# Substitutions in a minibinder against a GTA-gp10 family protein

The target was a GTA-gp10 family protein from Bacillaceae.

Target sequence: MAKTANKERGESKLVLGEKEYTLRYDLNALVELEEKLGVPLSEMGKIQITIKNVRSMLWAGVIHQEPEITEREIGSYVDMENMEEVQTAITGAFSKVSTKN

Starting binder sequence: SIDEKLDKLEKAVEELEEVVEALKAAQGLEGAAREAAQAEANRRRNFIRIKVALYIYIMERAVDTEEQEERLEEIEEKLEEAEEEMDALA

Folding the sequences together gives this model.
């Protein structure tokens, strides 16, 4: 079954610091994210999303590209100037995680 | 600007109030239809909560005037109420 081209991937691009990242939530990213959150992703609707969890979500999305980057390092690039872009990139990339079981 | 960011935060909380309504509507459904509606509403909830968490963290440190501080407090009250309603409906 074919998907349309504009909805095939849950990837988003984001420039942080001097580098362009592709946010991707593959299986490995989701495993790491669940470990950071301490709950299955399906239960995220029942817990409060904290700023720490948002940083973990951003981190999990970039480790496919920068395996050595830390949460503190990637989080240091987020500020008032780019927070809307960061939020949009996270939700855009994450929106396809639950598409078709 | 700070006021523009507060406007966007207010709109994000209004979107959570829409999730409350979607969860109420889901309770009127049965079986697989209810489960699907609940899952979609909770997915929306999670995406909106990402924006809210970022904006609140930054706005708490950025608001400058007494009027802006009061506005942020009002937004946080509405957020708490929406979260309580969603918890009760889940």

All structures and effects on binding described here came from computational prediction, not from laboratory measurement.

## Tyr57 to Trp and Met59 to Tyr

With binder substitutions Tyr57 to Trp and Met59 to Tyr in place, predicted binding was weaker than for the reference, the best design so far and initially the starting sequence. In the binder's second helix, Tyr57 had rested against target Ile51, and Met59 against target Met80 and Met83. The enlarged variant could not be placed reliably, so its contacts offered no explanation.

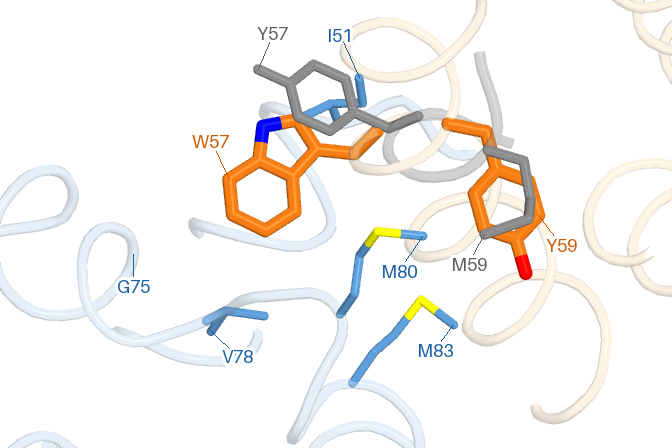
Tyr57 to Trp and Met59 to Tyr, with old side chains gray, new ones orange, and target residues including Ile51, Met80 and Met83 blue. Dashes in these pictures mark polar contacts in a single prediction; a bond that most other predictions lack is treated as absent in the text.

## Asn46 to Phe

On changing Asn46 to Phe, the binder was expected to hold the target far more tightly. From the second helix, asparagine had reached only target Met44, whereas phenylalanine also met Ile47, Ile49, Met57 and Phe94. The ring probably filled a hydrophobic pocket that a small amide suited poorly. This design became the reference.

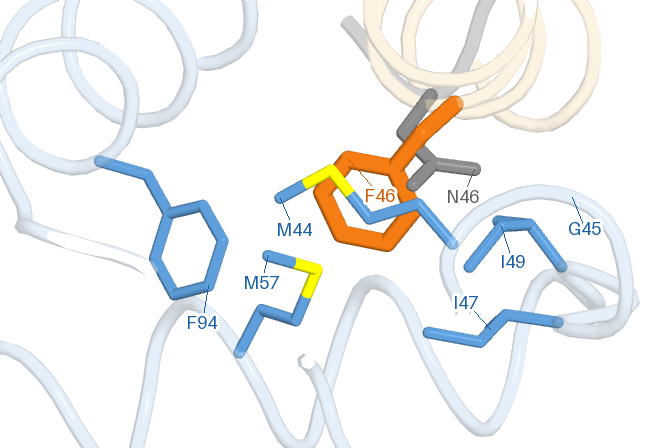
Asn46 to Phe among target Met44, Ile47, Ile49, Met57 and Phe94.

## Phe47 to Gln

Under Phe47 to Gln, the modelled interface became much weaker. The ring had lain against Thr91, Phe94 and Ser95 on a target helix, while glutamine only grazed Thr91 and Ser95. A flexible, polar side chain apparently covered this surface poorly, and Phe47 stayed.

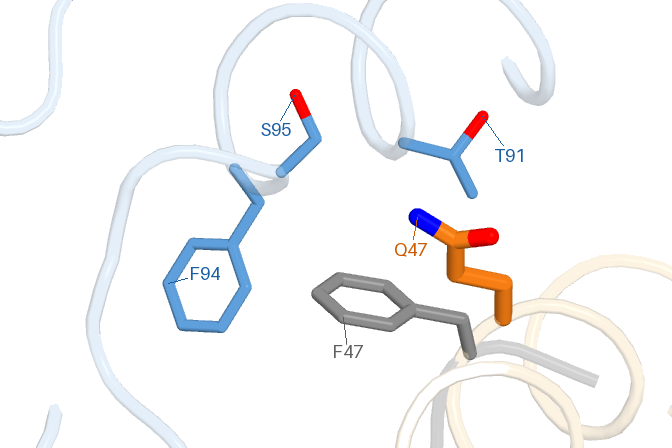
Phe47 to Gln beside target Thr91, Phe94 and Ser95.

## Tyr55 to Ile

According to the prediction, the Tyr55 to Ile variant bound far worse than the reference. Tyrosine had leaned on target Met83, but the variant gave no dependable arrangement to compare. Isoleucine branches at its beta carbon, close to the backbone, and may have fitted this helical site badly.

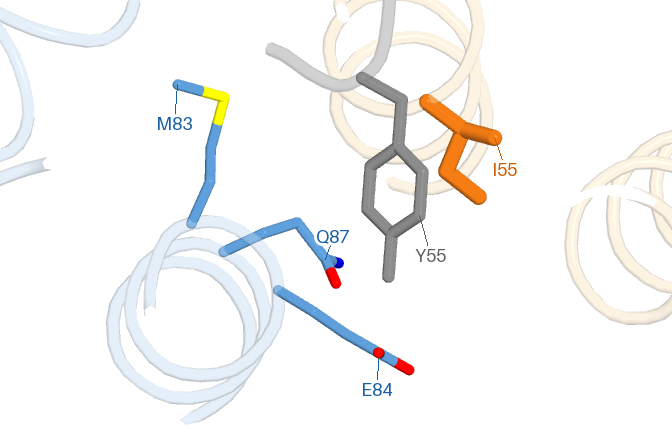
Tyr55 to Ile near target Met83, Glu84 and Gln87.

## Arg49 to Gln

All told, the Arg49 to Gln variant was predicted to bind more strongly. Facing a target loop, glutamine kept arginine's hydrogen bond to the Ile47 backbone and its contact with Ile49, and added Gln48. In the binder's third helix, Glu83 now touched target Gln48 and Asp87 hydrogen-bonded to it. The shorter, neutral side chain may have let the loop settle closer. This design, carrying Phe46 and Gln49, became the reference.

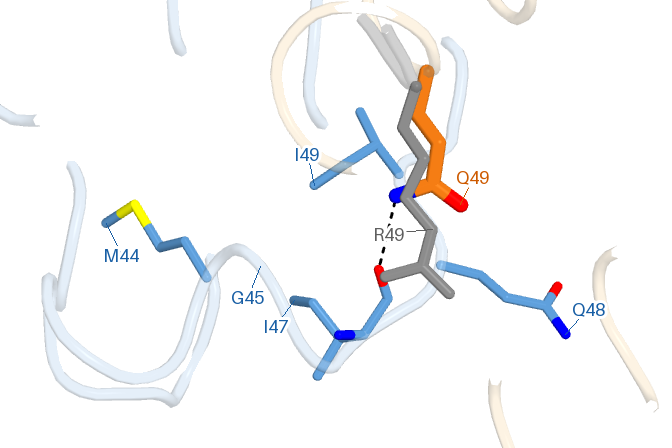
Arg49 to Gln alongside target Ile47, Gln48 and Ile49.

## Ala62 to Met

The Ala62 to Met substitution preserved computed binding at about the reference level. Methionine lay against target Met80, which alanine had only brushed. The fuller contact brought no evident benefit, so Ala62 was retained.

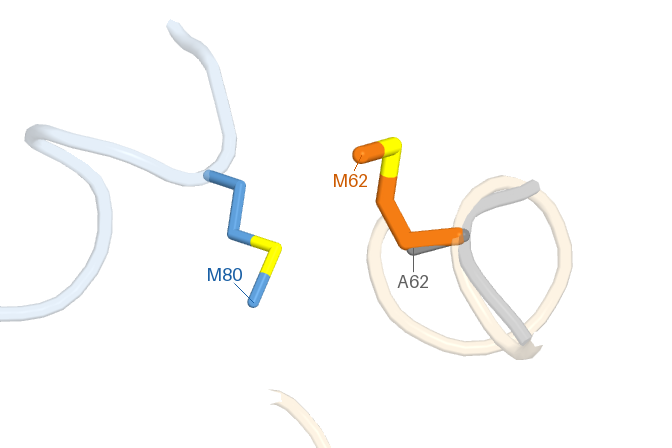
Ala62 to Met next to target Met80.

## Ala90 to Asn

With Ala90 changed to Asn, predicted binding was about the same as for the reference. At the binder's C-terminus, alanine had skimmed target Lys46, and asparagine touched Gly45 and Lys46 just as lightly. Binder Arg43 gained a hydrogen bond to target Ser98, while binder Ile2 left target Met80. The substitution was not kept.

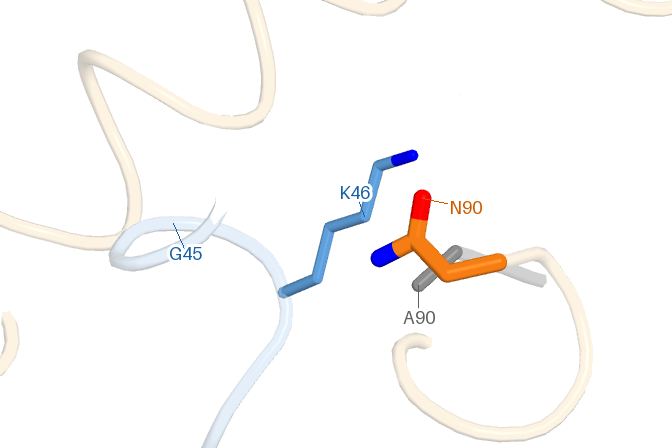
Ala90 to Asn near target Gly45 and Lys46.

## Gln49 to Leu

On changing Gln49 to Leu, the binder was expected to hold the target far more weakly. Leucine still touched target Ile49, but its side chain could not hydrogen-bond to the Ile47 backbone. Target Gln48 also lost its contacts with binder positions 49, 83 and 87, suggesting that a hydrogen-bond donor here anchored the loop. Gln49 stayed.

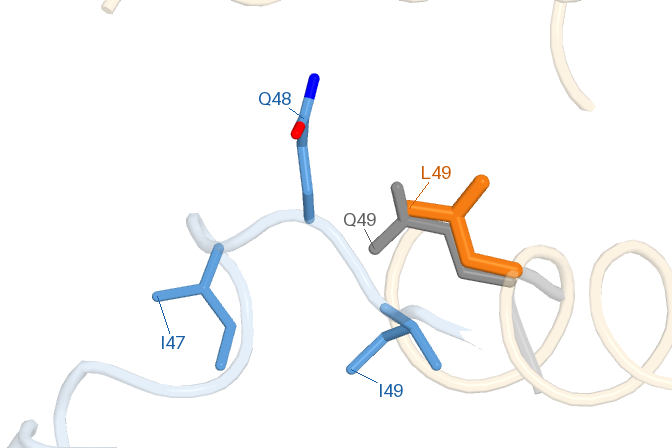
Gln49 to Leu beside target Ile47, Gln48 and Ile49.

## Phe47 to Thr and Leu54 to Thr

Under Phe47 to Thr and Leu54 to Thr together, the modelled interface became weaker. Binder position 47 kept only target Thr91, and position 54 lost target Val86 while retaining Met83 and Gln87. Both substitutions removed hydrophobic surface, a plausible cause, although their shares could not be separated.

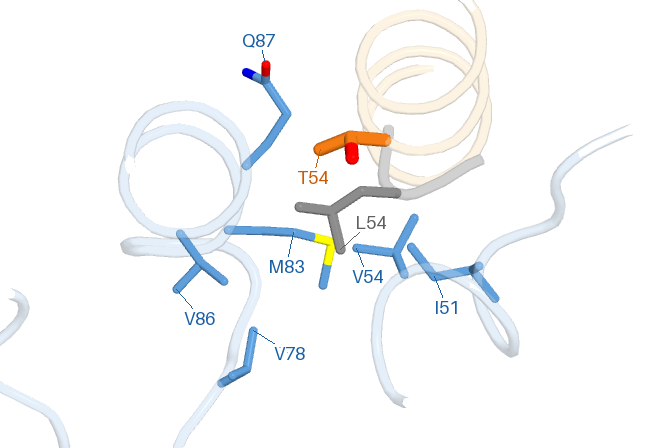
Leu54 to Thr with target Met83, Val86 and Gln87.

## Asn42 to Ser

According to the prediction, the Asn42 to Ser variant bound much as the reference did. Both small polar side chains sat against target Gly45, so the amide seemed dispensable. The reference was unchanged.

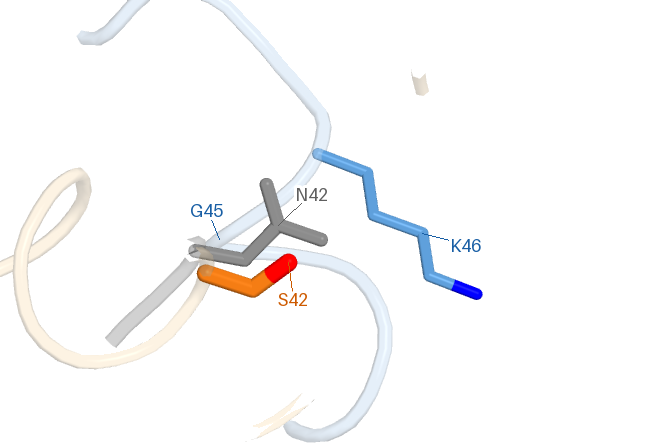
Asn42 to Ser beside target Gly45 and Lys46.

## Arg43 to Gln

All told, the Arg43 to Gln variant showed no clear change in predicted binding. Glutamine exchanged a faint contact with target Thr99 for a hydrogen bond to Ser98. Such bonds compete with water, which may explain the lack of gain, and Arg43 remained.

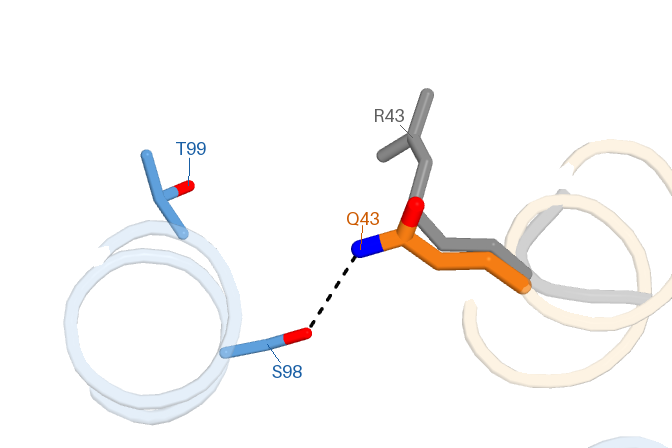
Arg43 to Gln near target Ser98 and Thr99.

## Leu54 to Phe

The Leu54 to Phe substitution diminished computed binding. Leucine had touched target Met83, Val86 and Gln87; phenylalanine gave up Met83 but added Ile51, Val54, Val78 and Ile90. Meanwhile, binder Ile2 and Met59 both parted from target Met80. Despite its wider reach, the ring may have been too bulky for the neighboring surfaces to sit well together.

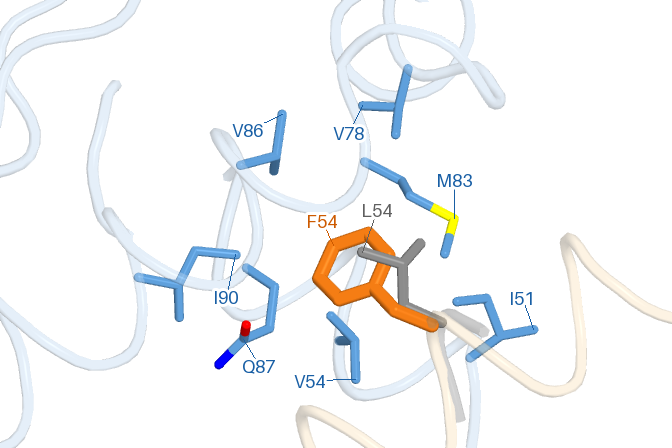
Leu54 to Phe among target Ile51, Val54, Val78, Val86 and Ile90.

## Phe46 to His and Tyr57 to Ser

With Phe46 to His and Tyr57 to Ser in place, predicted binding was far weaker than for the reference. Histidine lost target Met57 and Phe94, while serine still touched target Ile51. Binder Gln49 also lost its hydrogen bond to target Ile47. A more polar ring probably suited the hydrophobic pocket less, but removing the tyrosine could also have contributed.

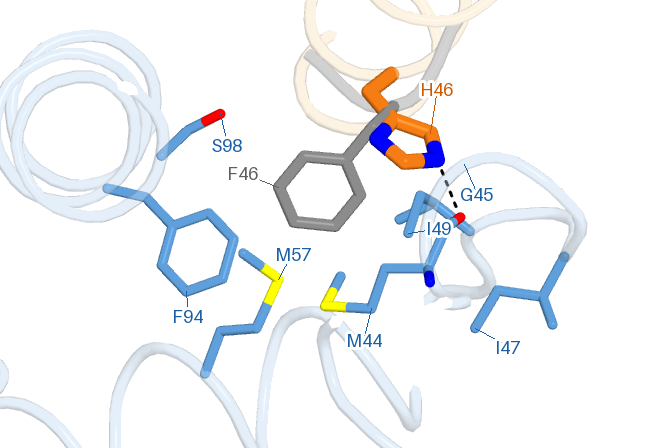
Phe46 to His with target Met44, Ile49, Met57 and Phe94.

## Phe47 to Ile and Tyr55 to Phe

On changing Phe47 to Ile and Tyr55 to Phe, the binder was expected to hold the target about equally tightly. Isoleucine retained only target Thr91, while binder Phe55 extended from target Met83 to Glu84 and Gln87. Either a sizable hydrophobic residue sufficed at position 47, or the substitutions offset each other. Neither was carried forward.

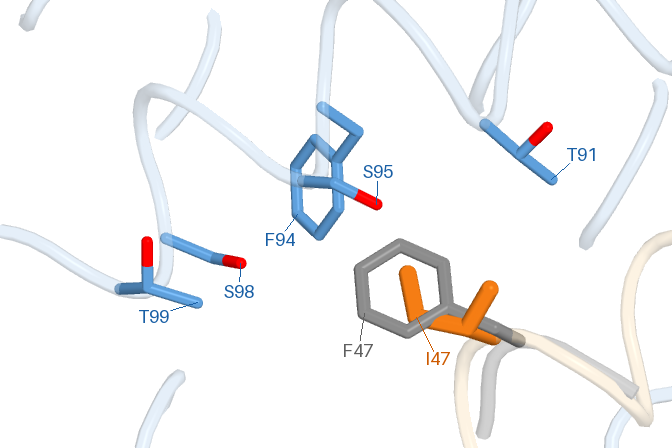
Phe47 to Ile near target Thr91, Phe94 and Ser95.

## Phe47 to Pro and Met59 to Leu

Under Phe47 to Pro and Met59 to Leu, the modelled interface became weaker. Proline reached only target Thr91, and leucine did not sustain methionine's contact with target Met80. Lacking a backbone amide hydrogen, proline may also have disturbed the second helix, though neither substitution was examined alone.

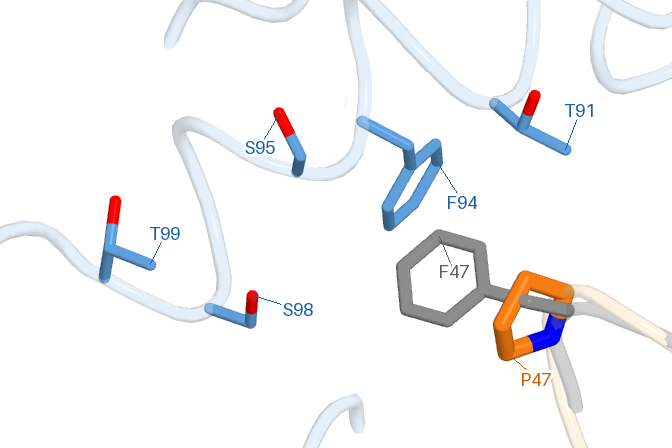
Phe47 to Pro beside target Thr91, Phe94 and Ser95.

## Ile50 to Leu and Ala90 to Glu

According to the prediction, the variant combining Ile50 to Leu and Ala90 to Glu bound far worse than the reference. Leucine kept target Val54 and Met57 but lost Ile90 and Thr91, and the binder's new terminal glutamate found no stable partner. Isoleucine's shape may have spanned these target helices better, although an effect of the added charge could not be excluded.

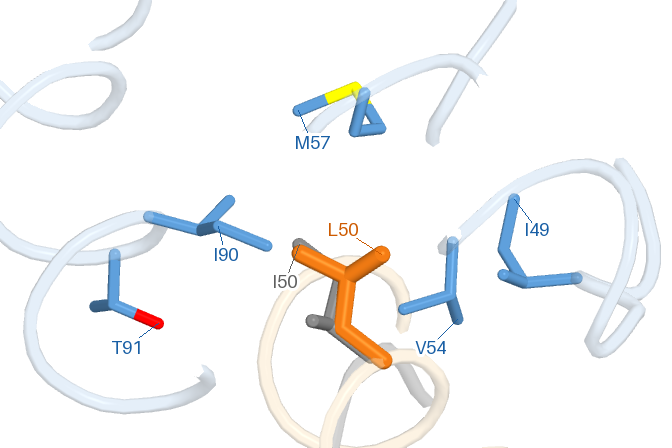
Ile50 to Leu among target Val54, Met57, Ile90 and Thr91.

## Asn42 to Gly and Ile58 to Phe

All told, the variant with Asn42 to Gly and Ile58 to Phe was predicted to bind more strongly. Glycine scarcely reached target Gly45. Phenylalanine kept isoleucine's contacts with target Asp79, Met80 and Met83 and added Val78, while binder Leu54 shifted from target Met83 to Ile51 and Val54. Improved hydrophobic packing was a plausible reason, but the gain belonged to the pair. This design became the reference.

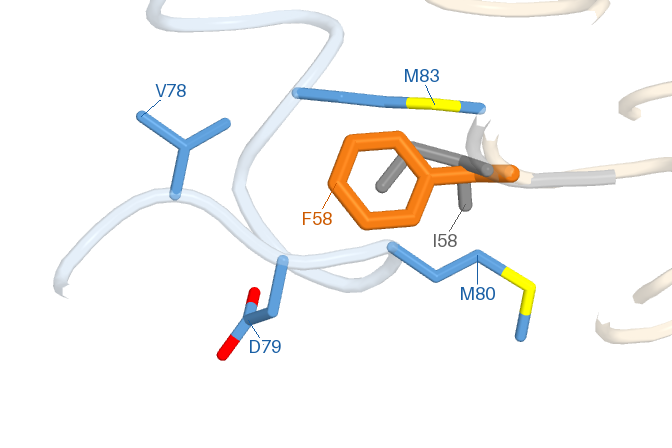
Ile58 to Phe with target Val78, Asp79, Met80 and Met83.

## Tyr55 to Leu

The Tyr55 to Leu substitution left computed binding essentially preserved, and the reference stood. Leucine rested against target Met83 as tyrosine had. An aromatic ring thus seemed unnecessary, and the contrast with isoleucine suggested that where the side chain branched mattered more.

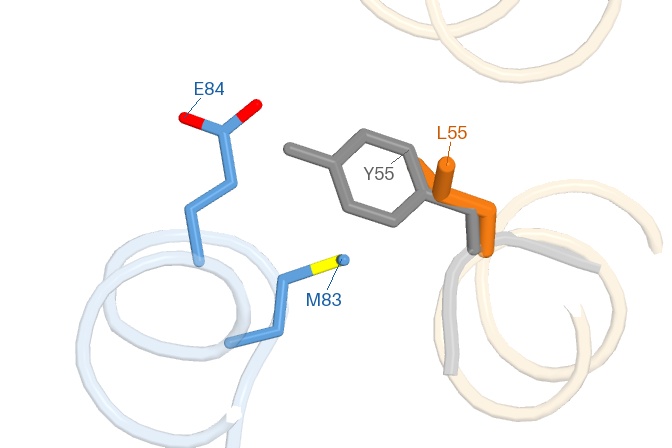
Tyr55 to Leu beside target Met83 and Glu84.

## What the predictions favored

The best design combined Asn42 to Gly, Asn46 to Phe, Arg49 to Gln and Ile58 to Phe. Its interface was modelled with confidence, and its predicted binding far exceeded that of the starting sequence.

Final binder sequence: SIDEKLDKLEKAVEELEEVVEALKAAQGLEGAAREAAQAEAGRRRFFIQIKVALYIYFMERAVDTEEQEERLEEIEEKLEEAEEEMDALA

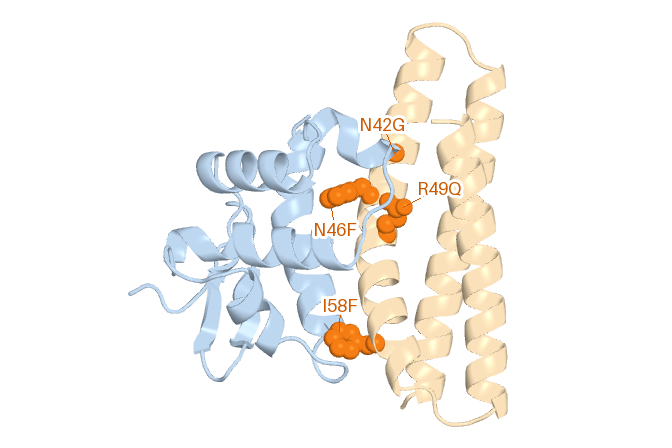
The final complex, with the target pale blue, the binder pale orange, and side chains differing from the start as orange spheres.

The binder's second helix carried most of the interface. The predictions most clearly favored a large hydrophobic ring at position 46, against target Met44, Ile49, Met57 and Phe94, and a neutral hydrogen-bond donor at 49, facing the target Ile47 backbone. They also favored a sizable hydrophobic residue at binder position 47, leucine at 54, and tyrosine or leucine at 55. Support for binder Gly42, Ile50, Tyr57, Phe58 and Met59 came only from paired substitutions, while the single changes at 42, 43, 62 and 90 made little difference.

The choices to avoid, by these predictions, were glutamine at binder position 47, leucine at 49, phenylalanine at 54 and isoleucine at 55. Overall, the modelled target preferred hydrophobic side chains of fitting size and shape around a polar anchor to its loop, and added contact alone did not ensure a gain.